A phenylalanine on a loop of 5-formyltetrahydrofolate cyclo-ligase from Granulicatella balaenopterae, flanked by an aspartate and a glycine, is the landmark of the site explored here. Nearby lie a second, glycine-rich loop and a helical stretch studded with lysine and arginine. The binder is a 116-residue nanobody.

Target: MMVTKQDIRKSYLEKVKQTSQQERRQQEKEICQQLCQLQVWKEAKTIALTLPMAHELSLDEVFEAAQMAGKCVVVPITRPNHKMVFVYYDAEGPFEMTDFGVREPVFEGSQVCPKTQIDLVVVPGVSYSRSGERVGFGGGYYDRFLADFTQTKLSLAYDFQLYEETIWPREKTDITLDMIITRKGVDVS

Starting nanobody: EVQLVESGGGQVETGGSLRLSCQASGSVSEILNTAWFRQRPGKEREFVATIAAVGGPTTYGSSVKGRFTISRDNAKSTVYLQMNSLKPEDTAVYYCYALLFDSGSWGQGTQVTVSS

Folding the sequences together gives this model.
């Protein structure tokens, strides 16, 4: 019997709850160090990041590294019909809370970054396989956005998020990642 | 599936306090966030407060920040909204919402009426 994506999401949340804040922060620092050594990071001028929820891998180290390296950061705003745009990030805001309690930049007054100007996308997810398959949060926003994206798409993952093989059903519209980075190293697909 | 039942609404004078409860049942281990929304007469639903299941930060709408406090009792699968310094503008139906990975569940709502 094949494991469902819902089973994977349940397992992920339980493992996050079992992982101390100290361990999460340590892995995040080590993951960021791995990311910053990559040529795709060094060459990227515009980086797409998320504003992670509490259960997600924190990108605080990555935001800091991007700022120190003088990179332009863009972050997503959800739009009607499961669409997503990226806007230039300003740490000073303004931000608003969506109907689901997720923090986003205020869309009015934000400058949309065209997809063609994004060099690197850090793609959020629940679990990954070494072959570059991803279980997302279920809305399909990144799969739709990345369908025609030709630059680097990678994910940062805690050790427990990486599976040796894809054990969940793959859907035809699921994107494949270029790289997955854990504290242990980089997997290229 | 997650079901949510709100309670604790009622009528209170300006300056008073109420505590709302939202008890979850079903697949409660799948909840990412629990939030309170409200719908004032003739208005769209608006965000009030949210609390993450994994112990992350709480967040509040600007109109309630400093007056309302969201909290959780995991043993009872219950999220609370402590509402202090109530104003007539706080009169609304208050809804509990549970965010899951690819869906969400709404409660039926509980009426709060703040008299002047």
């Amino acid at each position: 019997m094949m494991v469902t994506k819902q089973d994977i999401r349940k397992s992920y949340l339980e493992k996050v709850k079992q992982t101390s804040q100290q361990e999460r922060r340590q892995q995040e620092k080590e993951i960021c160090q791995q990311l910053c050594q990559l040529q795709v990071w060094k060459e990227a001028k515009t980086i797409a990041l998320t504003l992670p929820m509490a259960h997600e891998l924190s990108l605080d180290e990555v935001f800091e590294a991007a700022q120190m390296a003088g990179k332009c950061v863009v972050v997503p705003i959800t739009r009607p019909n499961h669409k997503m745009v990226f806007v230039y990030y300003d740490a000073e805001g303004p931000f608003e809370m969506t109907d689901f309690g997720v923090r986003e930049p205020v869309f009015e007054g934000s400058q949309v970054c065209p997809k063609t100007q994004i060099d690197l996308v850090v793609v959020p997810g629940v679990s990954y396989s070494r072959s570059g398959e991803r279980v997302g949060f279920g809305g399909g926003y990144y799969d739709r956005f990345l369908a025609d994206f030709t630059q680097t798409k990678l994910s940062l993952a805690y050790d427990f998020q990486l599976y040796e093989e894809t054990i969940w059903p793959r859907e035809k519209t699921d994107i494949t990642l270029d790289m997955i980075i854990t504290r242990k190293g980089v997997d290229v697909s | 599936e997650v079901q949510l039942v709100e309670s604790g609404g009622g009528q209170v004078e300006t300056g008073g306090s109420l505590r709302l409860s939202c008890q979850a049942s079903g697949s409660v281990s799948e909840i990412l966030n629990t939030a309170w929304f409200r719908q004032r007469p003739g208005k769209e639903r608006e965000f009030v407060a949210t609390i993450a299941a994994v112990g992350g930060p709480t967040t509040y709408g600007s109109s309630v920040k400093g007056r309302f406090t969201i909290s959780r009792d995991n043993a009872k699968s219950t999220v609370y909204l402590q509402m202090n310094s109530l104003k007539p503008e706080d009169t609304a139906v208050y809804y509990c919402y549970a965010l899951l990975f690819d869906s969400g569940s709404w409660g039926q709502g509980t009426q709060v009426t703040v008299s002047s």

Every structure and binding outcome here comes from computation, with no experiment behind it. Residues are numbered sequentially along each chain, without an antibody numbering scheme.

At the start, the nanobody's Y97 and L99 rest against that landmark, target F100, while its framework residues F37 and F47 meet target D99 and M97. Each mutant is built on the current lead, the best design so far, and compared with it.

## Mutant 1: G104->E

The nanobody's G104, in CDR3, has no steady contact with the target. The G104->E substitution compromises predicted affinity. The mutant cannot be placed on the target with confidence, and the contacts offer no explanation.

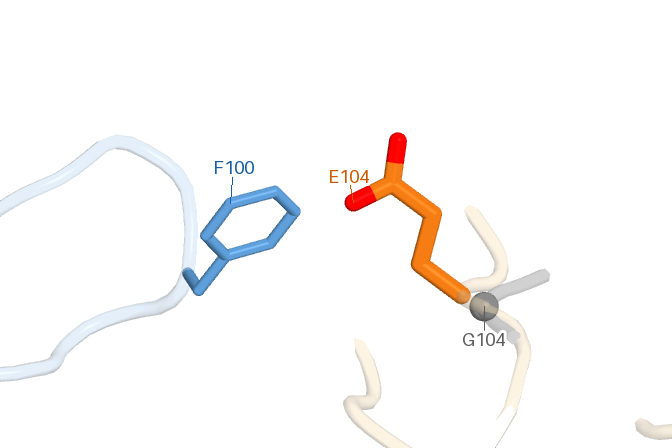
G104->E near target F100, with the old residue in gray, the new one in orange and the target in blue. Each close-up shows one of several predicted models, with close polar atoms joined by dashes; the text follows the consensus of the predictions, so the two can differ.

## Mutant 2: F101->Y

The nanobody's F101, also in CDR3, nestles among target R9, Y12, V126 and F137. If F101->Y is made, the binder is expected to bind far worse. No reliable pose emerges. Tyrosine adds only a hydroxyl, so this largely hydrophobic pocket may lack the room or the hydrogen-bond partner for it.

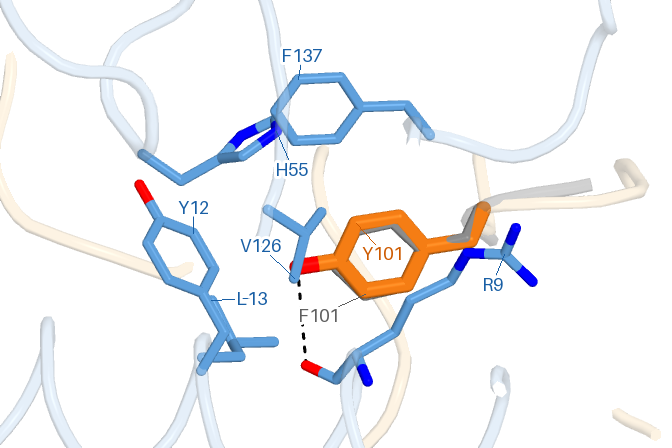
F101->Y among target R9, Y12, L13, H55, V126 and F137.

## Mutant 3: S29->D

In CDR1, S29 only grazes target L13 and K17. The S29->D variant is predicted to show stronger binding than the current lead. The aspartate forms a salt bridge with target K10, and a negative charge plausibly suits this lysine-rich helix. D29 is carried forward.

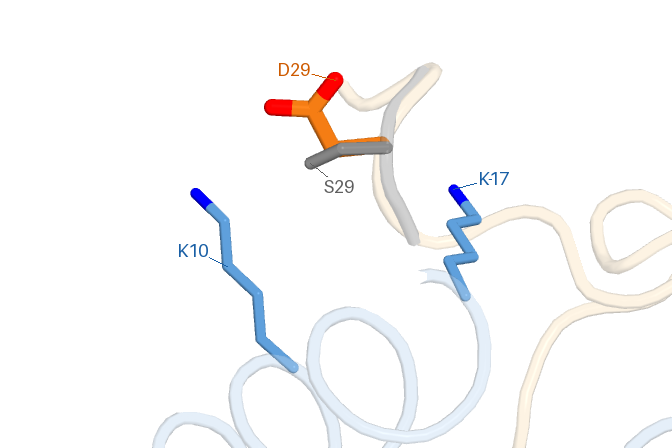
S29->D beside target K10 and K17.

## Mutant 4: N33->G/L99->M

N33 in CDR1 brushes target M53, while L99 in CDR3 lies against M53 and F100. With N33->G/L99->M in place, the binder appears in the prediction to underperform the current lead. Its pose is uncertain. Both substitutions add flexibility near M53, but either could be responsible.

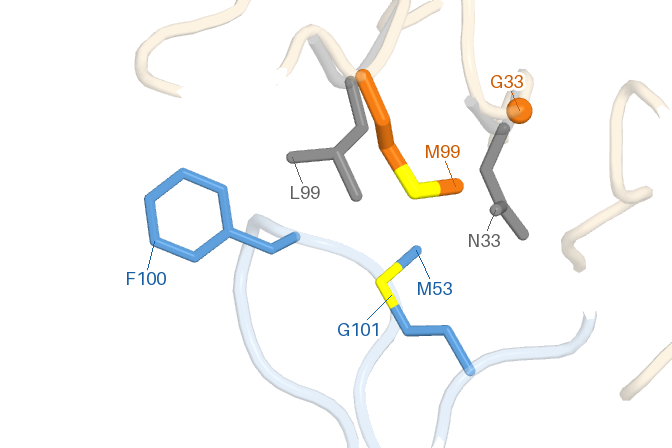
N33->G/L99->M near target M53, F100 and G101.

## Mutant 5: D29->Y/G55->L

D29 holds the salt bridge to target K10, and G55 in CDR2 sits at the fringe of target Q21 and A54. The D29->Y/G55->L pair severely compromises predicted affinity, and no dependable pose is found. Tyrosine gives up the charge and leucine adds bulk where there was no side chain, though their effects cannot be separated.

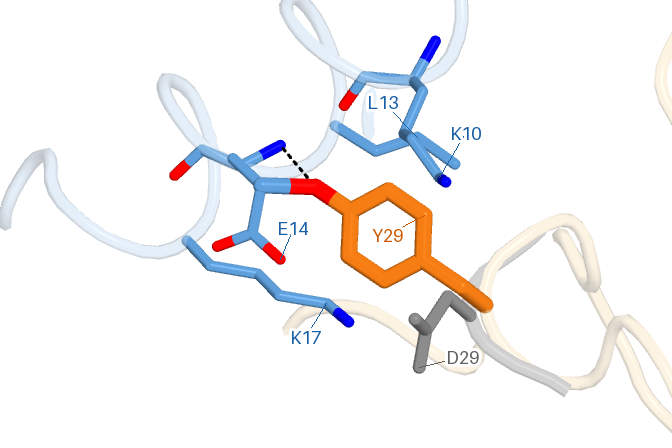
The D29->Y substitution beside target K10, L13, E14 and K17.

## Mutant 6: L99->P

The nanobody's L99 spans target M53 and F100. If L99->P is made, the binder is predicted to bind much worse. The complex has no convincing arrangement. Proline shortens the side chain's reach, removes a backbone NH and restricts the chain, so it may distort the base of CDR3.

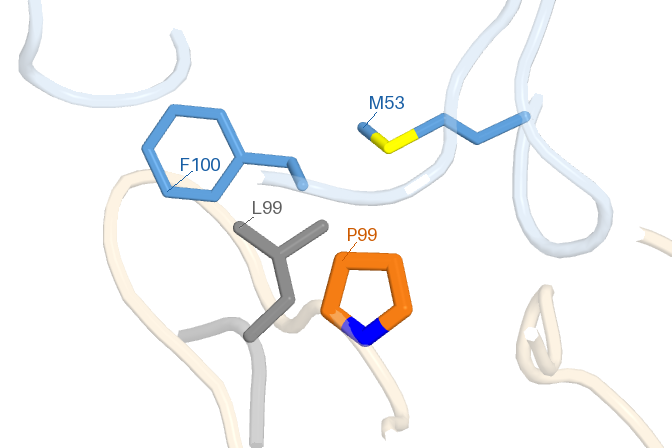
L99->P next to target M53 and F100.

## Mutant 7: E30->L

E30 in CDR1 makes a hydrogen bond to target Q6. The E30->L variant is expected to bind more strongly than the current lead. Leucine trades that bond for packing against target K10, and the nanobody's V54 loses touch with target A54. Lysine has a long hydrocarbon stem, and covering it may be worth more than an exposed hydrogen bond. L30 joins D29 in the lead.

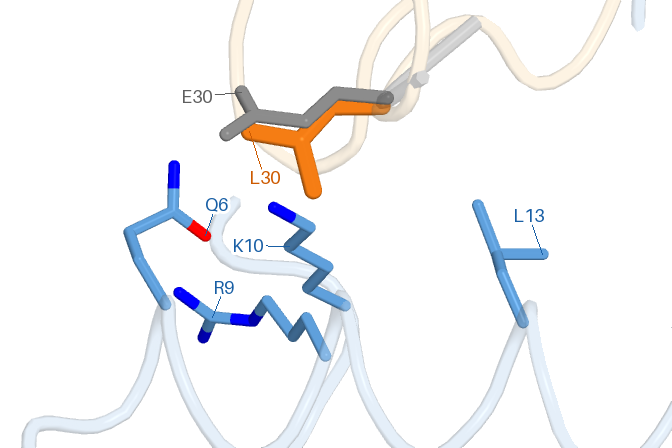
E30->L beside target Q6, R9, K10 and L13.

## Mutant 8: F101->V

In the current lead, the nanobody's F101 touches target L13 as well as R9, Y12, V126 and F137. With F101->V in place, the modelled binder falls far short of the lead and has no trustworthy pose. Valine is hydrophobic but probably too short to fill the pocket. Together with the tyrosine result, this suggests a need for both the right shape and a nonpolar ring.

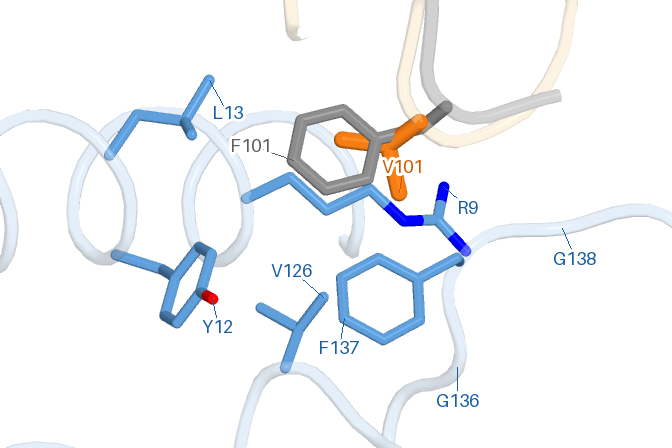
F101->V among target R9, Y12, L13, V126 and F137.

## Mutant 9: V54->Y/L99->V

V54 in CDR2 fits against target V16, K17 and H55, and L99 against M53 and F100. The V54->Y/L99->V combination sharply lowers predicted affinity, leaving the pose unresolved. Tyrosine may crowd its spot, or valine may be too short for its partners; this mutant cannot tell us which.

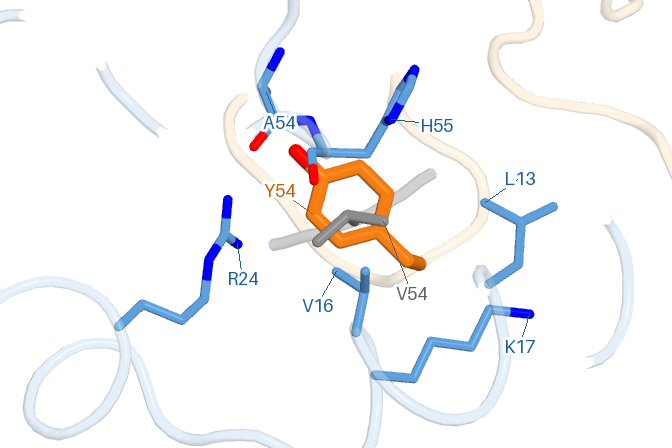
The V54->Y substitution near target V16, K17, A54 and H55.

## Mutant 10: N33->F/F101->R

The nanobody's N33 lightly touches target M53 and G101, while its F101 occupies the pocket by Y12 and F137. If N33->F/F101->R is made, binding is expected to be far worse. No credible pose results. Arginine would bring a positive charge into greasy surroundings beside target R9, although the new bulk at position 33 could also contribute.

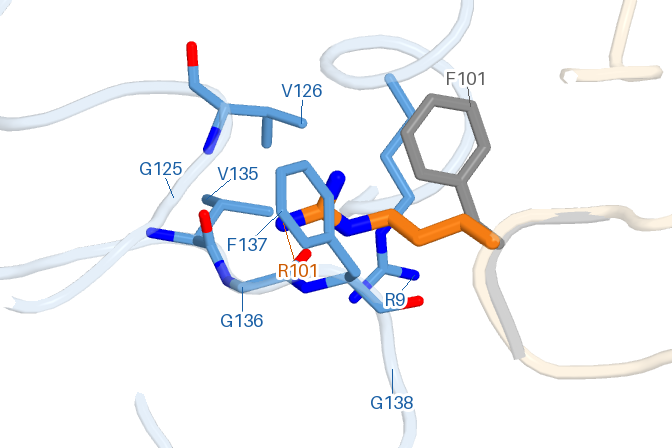
The F101->R substitution laid onto the earlier design's pose, near target R9, V126, F137 and G138.

## Mutant 11: V54->Y/F101->N

These substitutions replace V54, next to target V16, K17 and H55, and the pocket residue F101. The V54->Y/F101->N variant is predicted to bind much more weakly than the current lead. Its placement is unreliable. Small, polar asparagine seems a poor substitute for a phenyl ring, but V54->Y is again untested on its own.

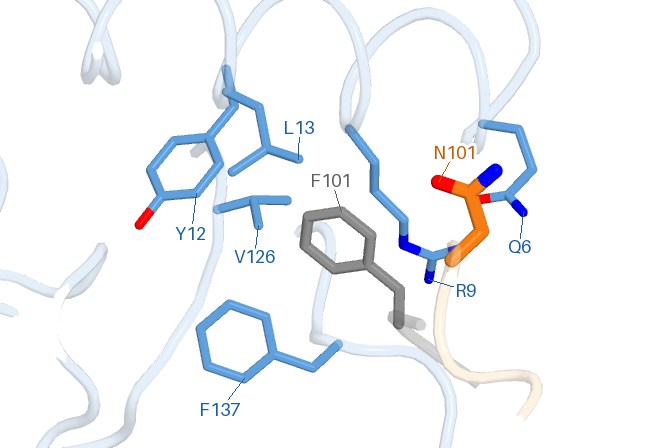
The F101->N substitution laid onto the earlier design's pose, near target R9, Y12, L13, V126 and F137.

## Mutant 12: L99->S

L99 still contacts both target M53 and F100. With L99->S in place, the binder is computed to underperform the current lead. Serine keeps the F100 contact but loses M53, suggesting that leucine is valuable because it covers both hydrophobic partners.

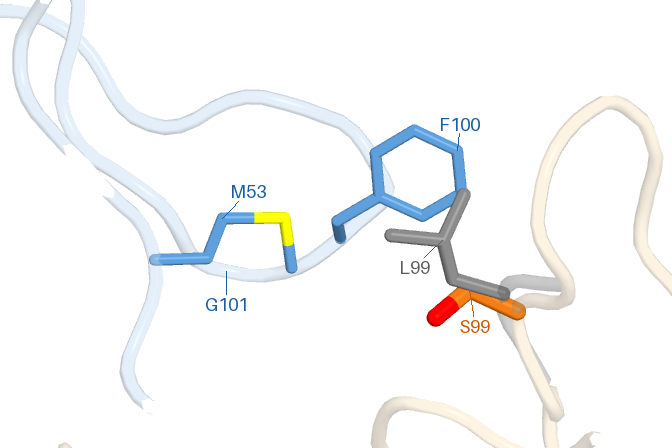
L99->S near target M53, F100 and G101.

## Mutant 13: V54->L

V54 sits where target V16 and K17, on a helix, meet the loop residue H55. The V54->L substitution reduces predicted affinity. Leucine keeps V16 and K17 and reaches L13, but gives up H55. Compact valine probably fits better between helix and loop, which would also be consistent with both V54->Y mutants.

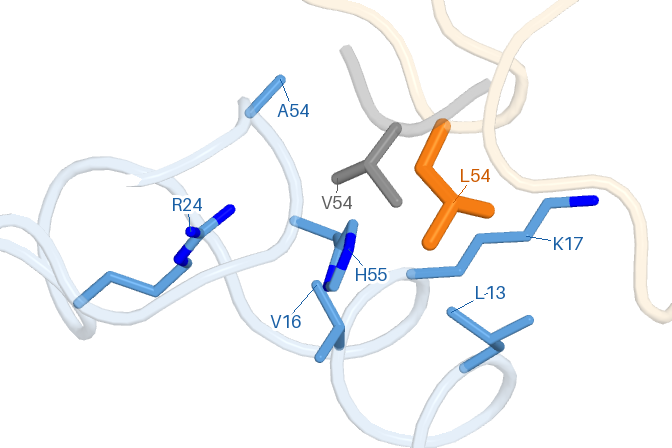
V54->L among target L13, V16, K17, A54 and H55.

## Mutant 14: L30->A

The nanobody's L30 leans on target K10. If L30->A is made, the binder is predicted to bind worse. Alanine merely skims target L13, and neighboring D29 loses both its packing and its salt bridge with K10. V54 regains target A54, evidently without making up the difference. Leucine may therefore both cover the lysine and help hold the charge pair together.

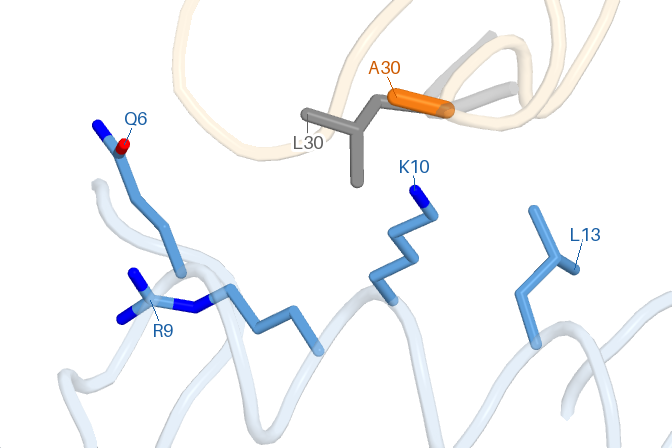
L30->A beside target Q6, R9, K10 and L13.

## Mutant 15: G55->D/G56->N

In the current lead, neither of these CDR2 glycines makes steady contact with the target. The G55->D/G56->N variant is expected to show stronger binding than the lead. D55 forms a hydrogen bond to target Q21 and a salt bridge with R24, while N56 finds no lasting partner. V54 picks up target A54 and lets go of K17. The aspartate's new bonds are the likeliest explanation, though N56 could help by shaping the loop. Both substitutions are kept.

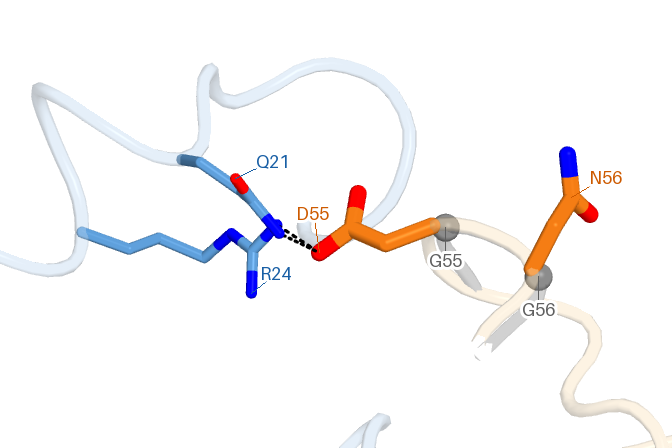
G55->D/G56->N near target Q21 and R24.

## What this target wants

The best design carries S29->D/E30->L/G55->D/G56->N. It is predicted to bind far better than the starting nanobody, with moderate confidence in the modelled interface.

Final nanobody: EVQLVESGGGQVETGGSLRLSCQASGSVDLILNTAWFRQRPGKEREFVATIAAVDNPTTYGSSVKGRFTISRDNAKSTVYLQMNSLKPEDTAVYYCYALLFDSGSWGQGTQVTVSS

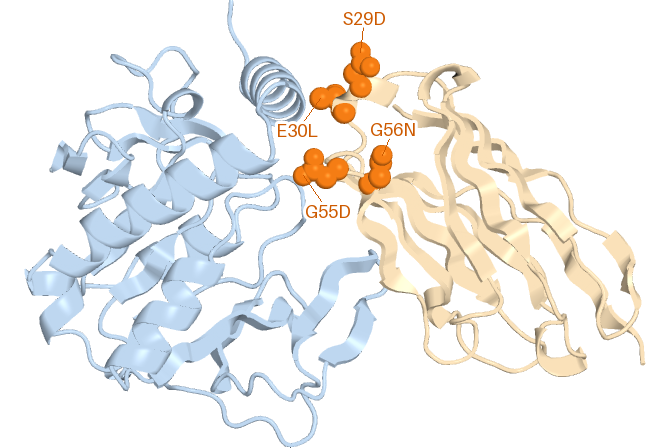
The final complex, with the target in pale blue, the nanobody in pale orange and the side chains that differ from the start as orange spheres.

The predictions favor keeping the nanobody's hydrophobic center: phenylalanine at 101 for the pocket lined by target R9, Y12, L13, V126 and F137, leucine at 99 across target M53 and F100, and compact valine at 54 against target V16, A54 and H55. The nanobody's L32, F37, F47, Y97 and D102 also contact the target but were never varied.

Around that center, the predictions favor side chains that complement the target's basic residues: leucine at 30 along K10, and aspartate at 55, tested only with N56, facing Q21 and R24. Aspartate at 29 is favored too, although its salt bridge to K10 is not among the final model's contacts.

They disfavor even an added hydroxyl at 101, smaller side chains at 101, 99 or 30, proline at 99, a longer side chain at 54 and glutamate at 104.